The target was a nonstructural protein from unclassified Microviridae.

Target sequence: MILTIVATRDIKANAFAQPQFVQNIGHYMRAFSDEVNRKDENNLLWKHPEDFEIYELGKYDDNTAEFILHDKPKQLGVATNYVITKQ

Starting antibody Fv, with each chain numbered sequentially: VH: EVQLVESGGGVVQPGGSLRLSCAASGFTLSKYDMHWVRQAPGKGLEWVSVILISRGVMYYADSVKGRFSISRDDSKNSLYLQMNSLRTEDTALYYCAKDREMDYSGTDDDGYVMDVWGQGTTVTVSS VL: QSVLTQPPSASGTPGQRVTISCSGSSSNIGLLGANWYQQLPGTAPKLLIYSNKKRPSGVPDRFSGSKSGTSASLAISGLQSEDEADYYCAAMDDKLRGVFGGGTKLTVL

A model of the two together, with the target as the first chain:
Amino acid sequence: MILTIVATRDIKANAFAQPQFVQNIGHYMRAFSDEVNRKDENNLLWKHPEDFEIYELGKYDDNTAEFILHDKPKQLGVATNYVITKQ
Amino acid sequence: EVQLVESGGGVVQPGGSLRLSCAASGFTLSKYDMHWVRQAPGKGLEWVSVILISRGVMYYADSVKGRFSISRDDSKNSLYLQMNSLRTEDTALYYCAKDREMDYSGTDDDGYVMDVWGQGTTVTVSS
Amino acid sequence: QSVLTQPPSASGTPGQRVTISCSGSSSNIGLLGANWYQQLPGTAPKLLIYSNKKRPSGVPDRFSGSKSGTSASLAISGLQSEDEADYYCAAMDDKLRGVFGGGTKLTVL
């Protein structure tokens, strides 16, 4: 199975969080958008979406343990993209 | 049988409002991302809005943002589009569409996949 | 001016192969791929191809799709008169919004 390697970047810290392995990028992006909109004073994605981005780092083959990394992290989106207008 | 039936279209003056309904049968509507897509007479398809299955997350085309509101009522298994401040360019046939079930084990590219469509309801905005 | 660019028309004769192009960007087709919808005259759109190349049940194998970078292509082999329709490519963008191409009117001569 080929997994996709994703990570959130904190722009102000200039750091990437611990990467995740996901089977489906579209599902990951939907879940990320939900977290951006989860109101919680301890949720920095909700409080400061302008500080966060998401990236694809590469692929991982769990049959061979092979990592196939991109030359540079590929940006999937910025957290402010997902902030909803309250209705 | 999986089916979507739109209703609530009609003729309205500019600045007016309409509420479109989409009744789902054969599936539980709240388990899928749901879309509104419109088609002006003689024109192509234009995506209007989506409501995601979790936490009521909704996105809109720039052309309707701030004027249209998508919602659902799980007890009626129905999707709605509230259209306010209507303009002549909103004249179109409005479809509701069901996204496919997300395959969480899949490795394919997985954007929106509108696998079931209704027949549409016509909205005419004219003075 | 659609975000996804398609030729406005295409044509072929019965039995021929026709391709319809769709040009997008890294923020839509290049991100999550493309789907294709067929719209017969006077009917609702129908899903034809999803995830770049997959066919739903009931779609003949003479319809095929592909993706290269930020572009997608629909191919129809063994063209038949009932294939005369409008064809739309579609994608999801990096803001979780749907986008459609402008559509291609296919005429079978």

All structures and binding outcomes here were computed predictions, and none was measured in an experiment.

## Round 1

VH Asp103Asn + Thr107Asn, both in CDR-H3, brought no predicted change from the starting design, which remained the template. VH position 103 lost its backbone hydrogen bond to target Asn24, while VH Asn107 packed on target Ile2, which the threonine had only grazed. VH Arg55 also stopped packing on target Asp34. Either these contacts mattered little or the gains and losses cancelled.

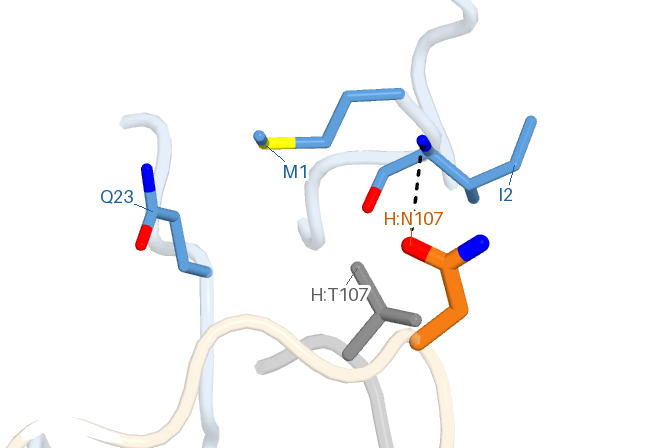
VH Thr107Asn beside target Met1, Ile2 and Gln23, with the old side chain gray, the new one orange and target residues blue. Throughout, dashed lines are the polar contacts of just the one model drawn; the discussion ignores those that don't recur across predictions.

## Round 2

For VH Leu52Tyr + Gly111Phe, predicted affinity fell relative to the template. No reliable pose emerged, so the new contacts could not be read. In CDR-H2, VH Leu52 had brushed target Ser33, and in CDR-H3 the backbone of VH Gly111 had hydrogen-bonded to target Arg30. Either aromatic ring may have been too bulky, and replacing glycine would also restrict the backbone.

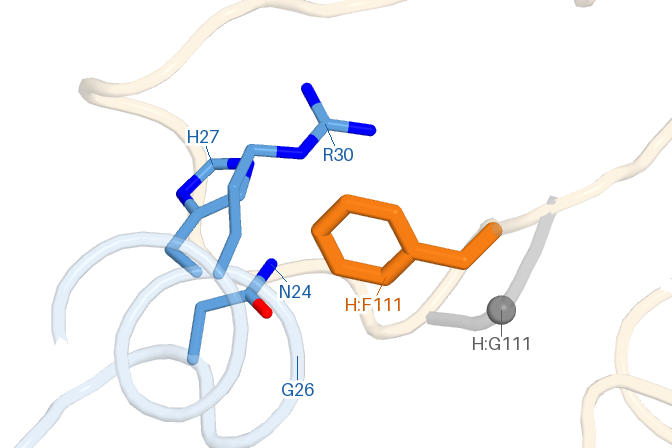
VH Gly111Phe with target Asn24, Gly26, His27 and Arg30.

## Round 3

With VH Leu52Tyr + Asp103Arg, association was predicted to be strongly disfavored, and again the complex could not be placed with confidence. VH position 103, whose backbone had bonded to target Asn24, had accepted asparagine, but arginine added length and reversed the charge. The recurring tyrosine near target Ser33 was also suspect, though it was never tested alone.

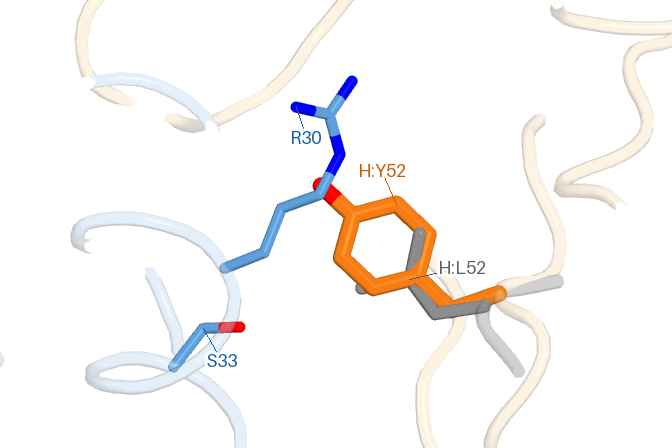
VH Leu52Tyr with target Arg30 and Ser33.

## Round 4

VH Val57Tyr + Met102Gln was a predicted regression from the template, with no dependable pose. VH Val57 in CDR-H2 had rested on target Ile84, and VH Met102 in CDR-H3 on target His27 and Arg30. Enlarging the first or making the second polar could have spoiled that packing.

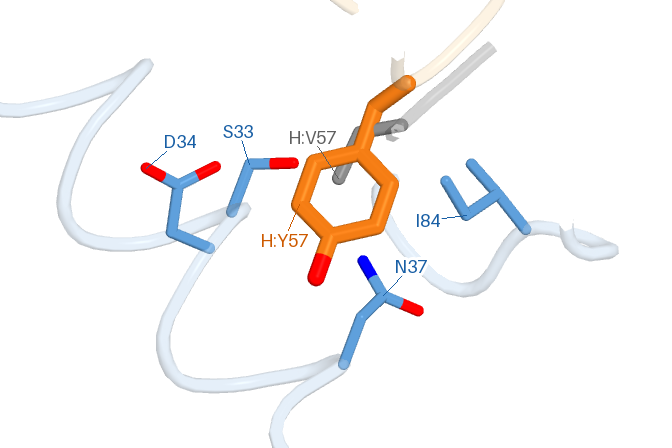
VH Val57Tyr with target Ser33, Asp34, Asn37 and Ile84.

## Round 5

For VH Asp33Glu, in CDR-H1, predicted affinity rose, and the variant became the template. The aspartate had formed a salt bridge with target Arg30; glutamate kept it and also packed against the arginine. The extra methylene probably allowed a closer fit with the same charge pairing. The gain came despite the loss of the salt bridge between VH Arg55 and target Asp34.

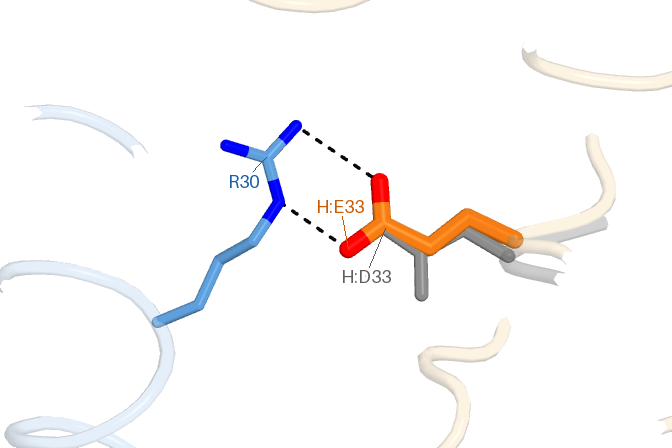
VH Asp33Glu with target Arg30.

## Round 6

For the binder carrying VH Asp103Ser + VL Leu32Glu, association was disfavored in the prediction. VH position 103 made only glancing contact with target Asn24 before and after. In CDR-L1, VL Glu32 retained the leucine's packing on target Ile25 and Gly26 and added a hydrogen bond to the latter's backbone.

Elsewhere, VH Arg55 regained its salt bridge, but VL Met92 came off target Arg30 and VL Asp94 lost a backbone bond to target Asn81. Placing a carboxylate against a largely nonpolar patch may have cost more than the new bond repaid.

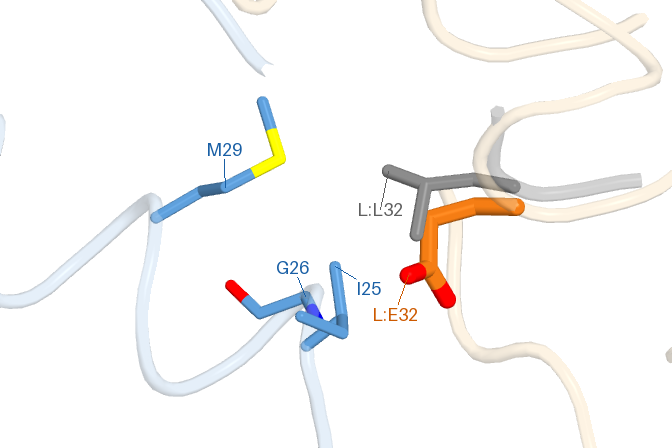
VL Leu32Glu with target Ile25, Gly26 and Met29.

## Round 7

VH Glu33Asp + Ser54Gly was a predicted step down from the template. The shorter acid kept its salt bridge to target Arg30 but no longer packed on it, mirroring round 5. In CDR-H2, glycine removed the serine's hydrogen bond to target Asp34. Both losses plausibly contributed, and neither the restored VH Arg55 salt bridge nor VL Leu32 packing on target Met29 made up for them.

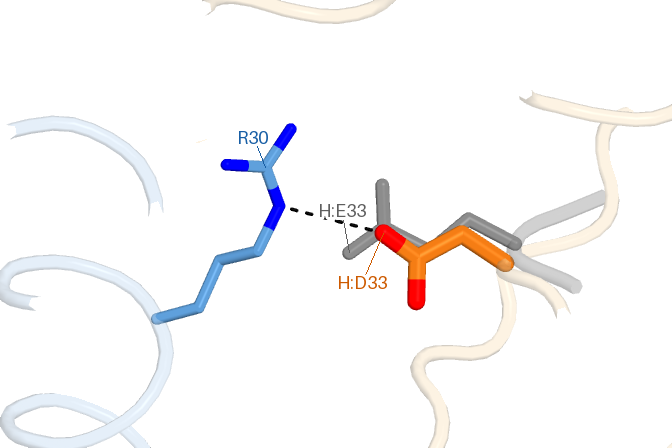
VH Glu33Asp with target Arg30.

## Round 8

With VH Asp110Asn, in CDR-H3, computed affinity increased, and this became the template. The aspartate had only skirted target Asn24, Gly26 and Arg30. The asparagine packed on and hydrogen-bonded to target Asn24, and its backbone bonded to target Arg30. Next door, VH Asp109 gained a backbone-to-backbone bond with target Gly26. Removing a charge from this acidic stretch probably let the loop settle closer to the target.

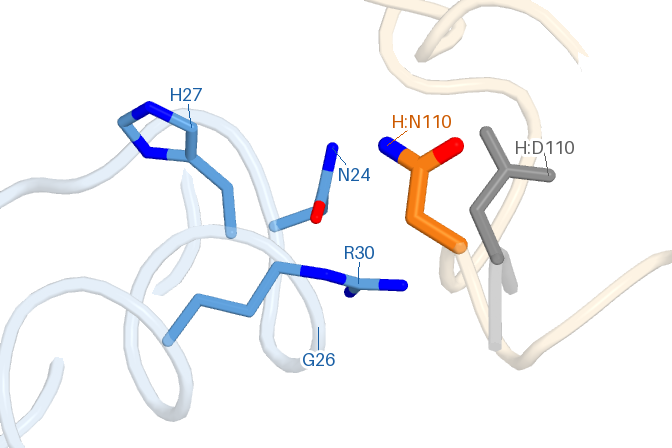
VH Asp110Asn with target Asn24, Gly26, His27 and Arg30.

## Round 9

For VL Lys95Arg, in CDR-L3, predicted association was on par with the template, which was retained. Both long, basic side chains packed on target Asn81, and the guanidinium group found no additional partner.

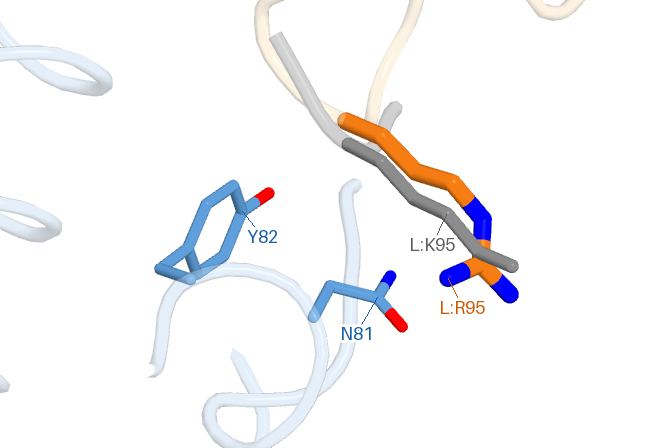
VL Lys95Arg with target Asn81 and Tyr82.

## Round 10

VH Gly106Leu + VL Asp94Asn was a predicted improvement and was carried forward. VH Gly106 had just grazed target Gln23, whereas the leucine's backbone bonded to target Asn24. In CDR-L3, VL Asn94 kept the backbone bond to target Tyr82 and added a bond to the backbone of target Leu76, plausibly because an amide can donate hydrogen bonds where a carboxylate cannot.

CDR-H3 also rearranged its contacts. VH Ser105 and Thr107 engaged target Gln23, and the backbone bond of VH Asp109 moved from target Gly26 to Asn24. VH Met102 stopped packing on target His27, as did VH Asn110 on target Asn24. Leucine may have helped by shaping the loop, but the two replacements could not be credited separately.

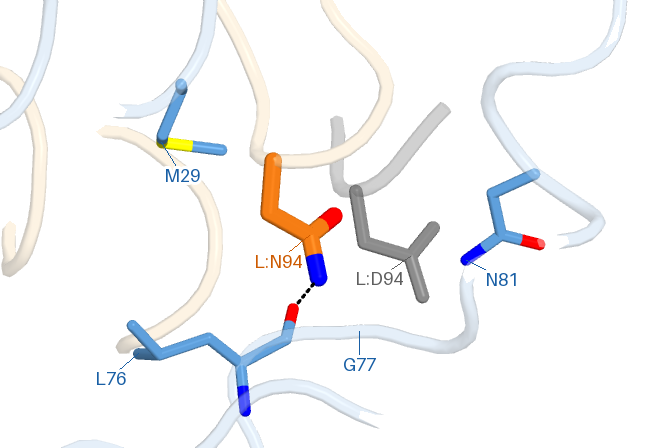
VL Asp94Asn with target Met29, Leu76, Gly77 and Asn81.

## Round 11

For VH Thr107Ile + VL Leu96Tyr, predicted affinity dropped sharply, and no trustworthy pose remained. VH Thr107 had packed on target Met1 and Gln23, and VL Leu96, in CDR-L3, had lain against target Met29 and Tyr82. Tyrosine may have overfilled that hydrophobic site, although the loss of the threonine hydroxyl could also have mattered.

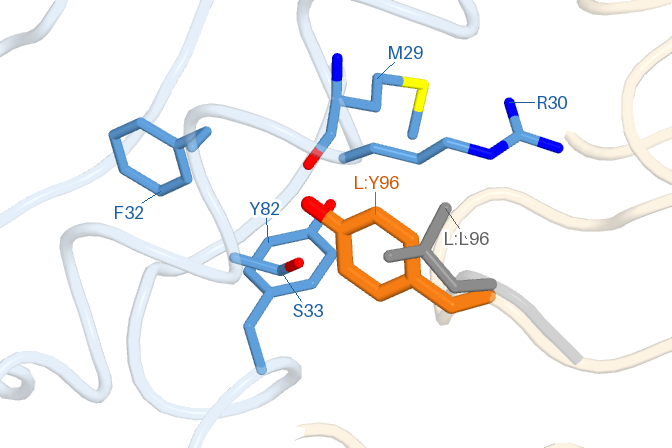
VL Leu96Tyr laid onto the template's pose, with target Met29, Arg30, Phe32, Ser33 and Tyr82.

## Round 12

With VH Leu52Ile + Asp109Ser, modelled association was strongly disfavored. Isoleucine lost the leucine's faint contact with target Ser33, while VH Ser109 preserved the backbone bond to target Asn24. VL Leu31 came off target Met29, and VH Tyr59 gained a hydrogen bond to target Ser33. These modest shifts did not explain so large a fall.

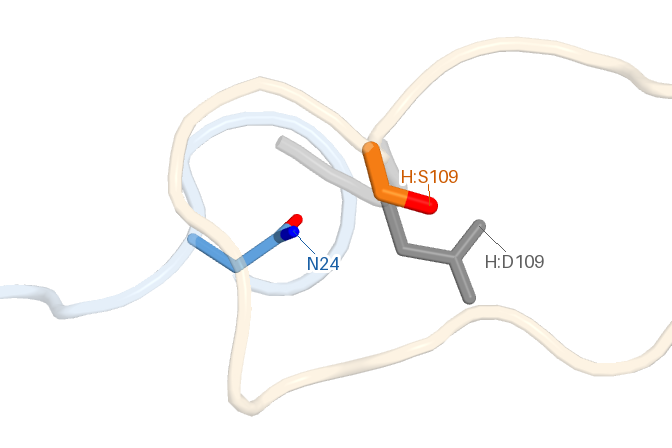
VH Asp109Ser with target Asn24.

## Round 13

VH Met58Pro + Tyr59Phe, both in CDR-H2, improved on the template in the prediction and replaced it. Proline packed on target Ile84, which methionine had scarcely reached. Phenylalanine gave up the tyrosine's hydrogen bond to the backbone of target Tyr82 but still packed on that residue, and VH Val57 gained contact with target Asn37. Together, the replacements appeared to trade a polar bond for better packing, perhaps with a stiffer backbone.

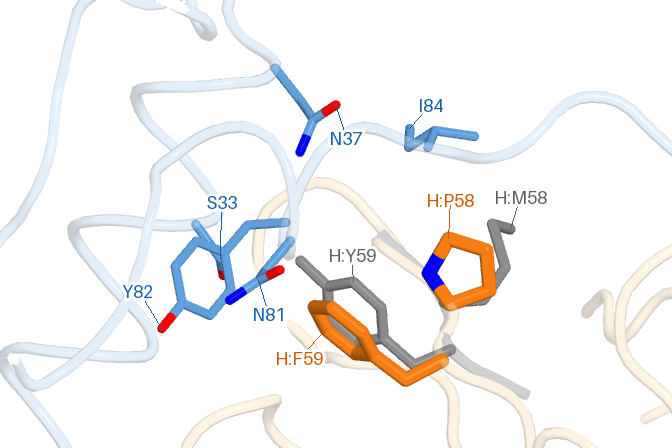
VH Met58Pro + Tyr59Phe with target Ser33, Asn37, Asn81, Tyr82 and Ile84.

## Round 14

When VL Lys95Arg was tried on this template, predicted affinity stayed level, and lysine was kept. As in round 9, either side chain packed on target Asn81, suggesting that their shared aliphatic stem was enough.

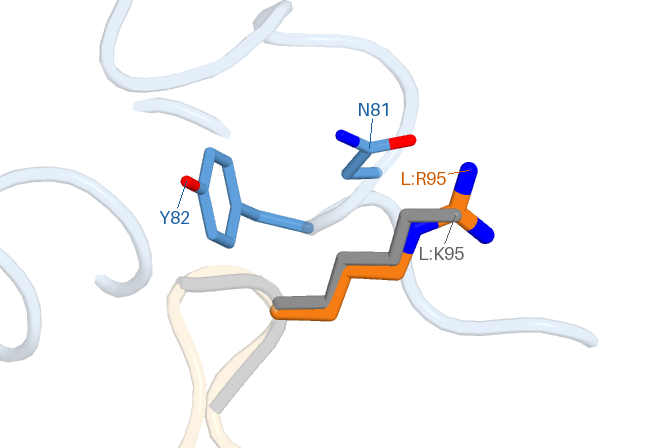
VL Lys95Arg with target Asn81 and Tyr82.

## Round 15

For the binder carrying VH Glu33Lys, association was predicted to be far less favorable, and no reliable pose was found. Glutamate had supplied both packing and a salt bridge to target Arg30. Lysine most likely turned that attraction into repulsion, and here no second replacement clouded the result.

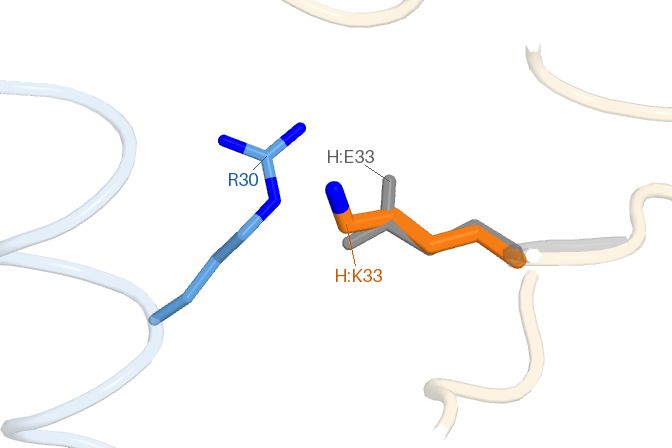
VH Glu33Lys laid onto the template's pose, with target Arg30.

## Round 16

VH Phe59Tyr + Leu106Ser was a predicted regression. Tyrosine kept the packing on target Tyr82 and added hydrogen bonds to its backbone and to target Ser33, while VL Leu32 gained packing on target Ile25. VH Ser106 preserved the backbone bond to target Asn24, but VH Ser105 and Asp109 lost theirs to target Gln23 and Asn24, respectively. That fitted the idea that leucine organized CDR-H3, though the restored tyrosine hydroxyl might also have carried a cost.

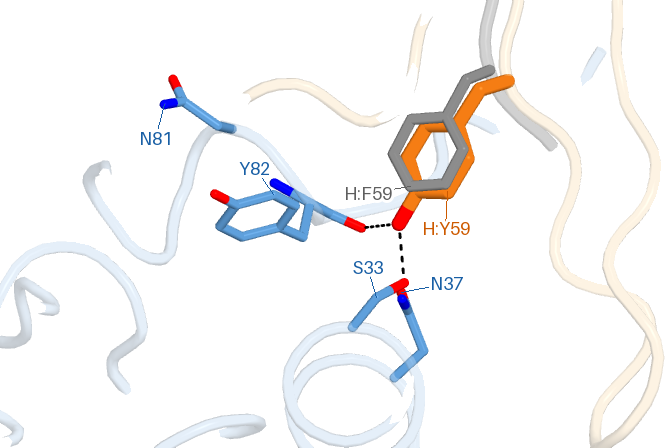
VH Phe59Tyr with target Ser33, Asn37, Asn81 and Tyr82.

## Round 17

For VH Asn110His, predicted affinity was about level, so the template stood. Asparagine had hydrogen-bonded to target Asn24 and the backbone of target Ile25 and Gly26, and had packed on the glycine. Histidine instead packed on target Ile25, keeping only the backbone bond to target Arg30. That arginine gained a backbone bond from VH Gly111 but also had the like charge of VH Arg100 nearby. With histidine likely neutral, shedding the original acid may have mattered more than the asparagine's particular bonds.

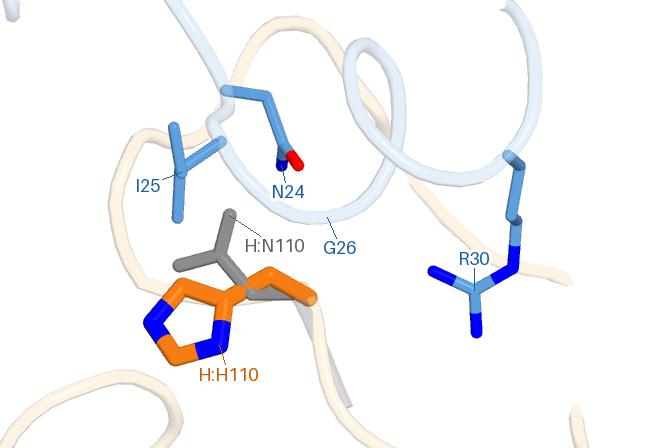
VH Asn110His with target Asn24, Ile25, Gly26 and Arg30.

## The best design and what the target favored

The best design came from round 13 and carried VH Asp33Glu + Met58Pro + Tyr59Phe + Gly106Leu + Asp110Asn with VL Asp94Asn. It was predicted to bind far better than the starting design, with a confidently modelled interface.

Final sequence: VH: EVQLVESGGGVVQPGGSLRLSCAASGFTLSKYEMHWVRQAPGKGLEWVSVILISRGVPFYADSVKGRFSISRDDSKNSLYLQMNSLRTEDTALYYCAKDREMDYSLTDDNGYVMDVWGQGTTVTVSS VL: QSVLTQPPSASGTPGQRVTISCSGSSSNIGLLGANWYQQLPGTAPKLLIYSNKKRPSGVPDRFSGSKSGTSASLAISGLQSEDEADYYCAAMDNKLRGVFGGGTKLTVL

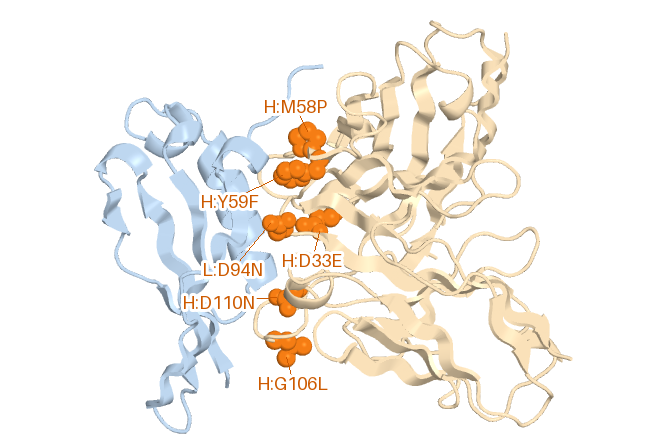
The final complex, with the target pale blue, the binder pale orange and side chains that differ from the start as orange spheres.

The predictions most clearly favored an acid at VH position 33 facing target Arg30, with glutamate preferred to aspartate. Along target Gln23 to Gly26, they favored a CDR-H3 making backbone hydrogen bonds, with asparagine or histidine at VH 110 and, less certainly, leucine at VH 106.

Around target Met29, Leu76, Tyr82 and Ile84, the favored design offered nonpolar side chains: VH Val57, Pro58 and Phe59, and VL Leu31 and Leu96. VL Asn94 added an amide for the target backbone, and VL 95 accepted lysine or arginine.

The clearest thing to avoid was a positive charge at VH 33. On the weaker evidence of paired replacements, the predictions also argued against replacing VH Leu52, Ser54 or Asp109, against aromatic rings at VH 57, VH 111 or VL 96, and against an acid at VL 32. Extra hydrogen bonds were not consistently rewarded, and appeared most useful when the surrounding packing and loop contacts held.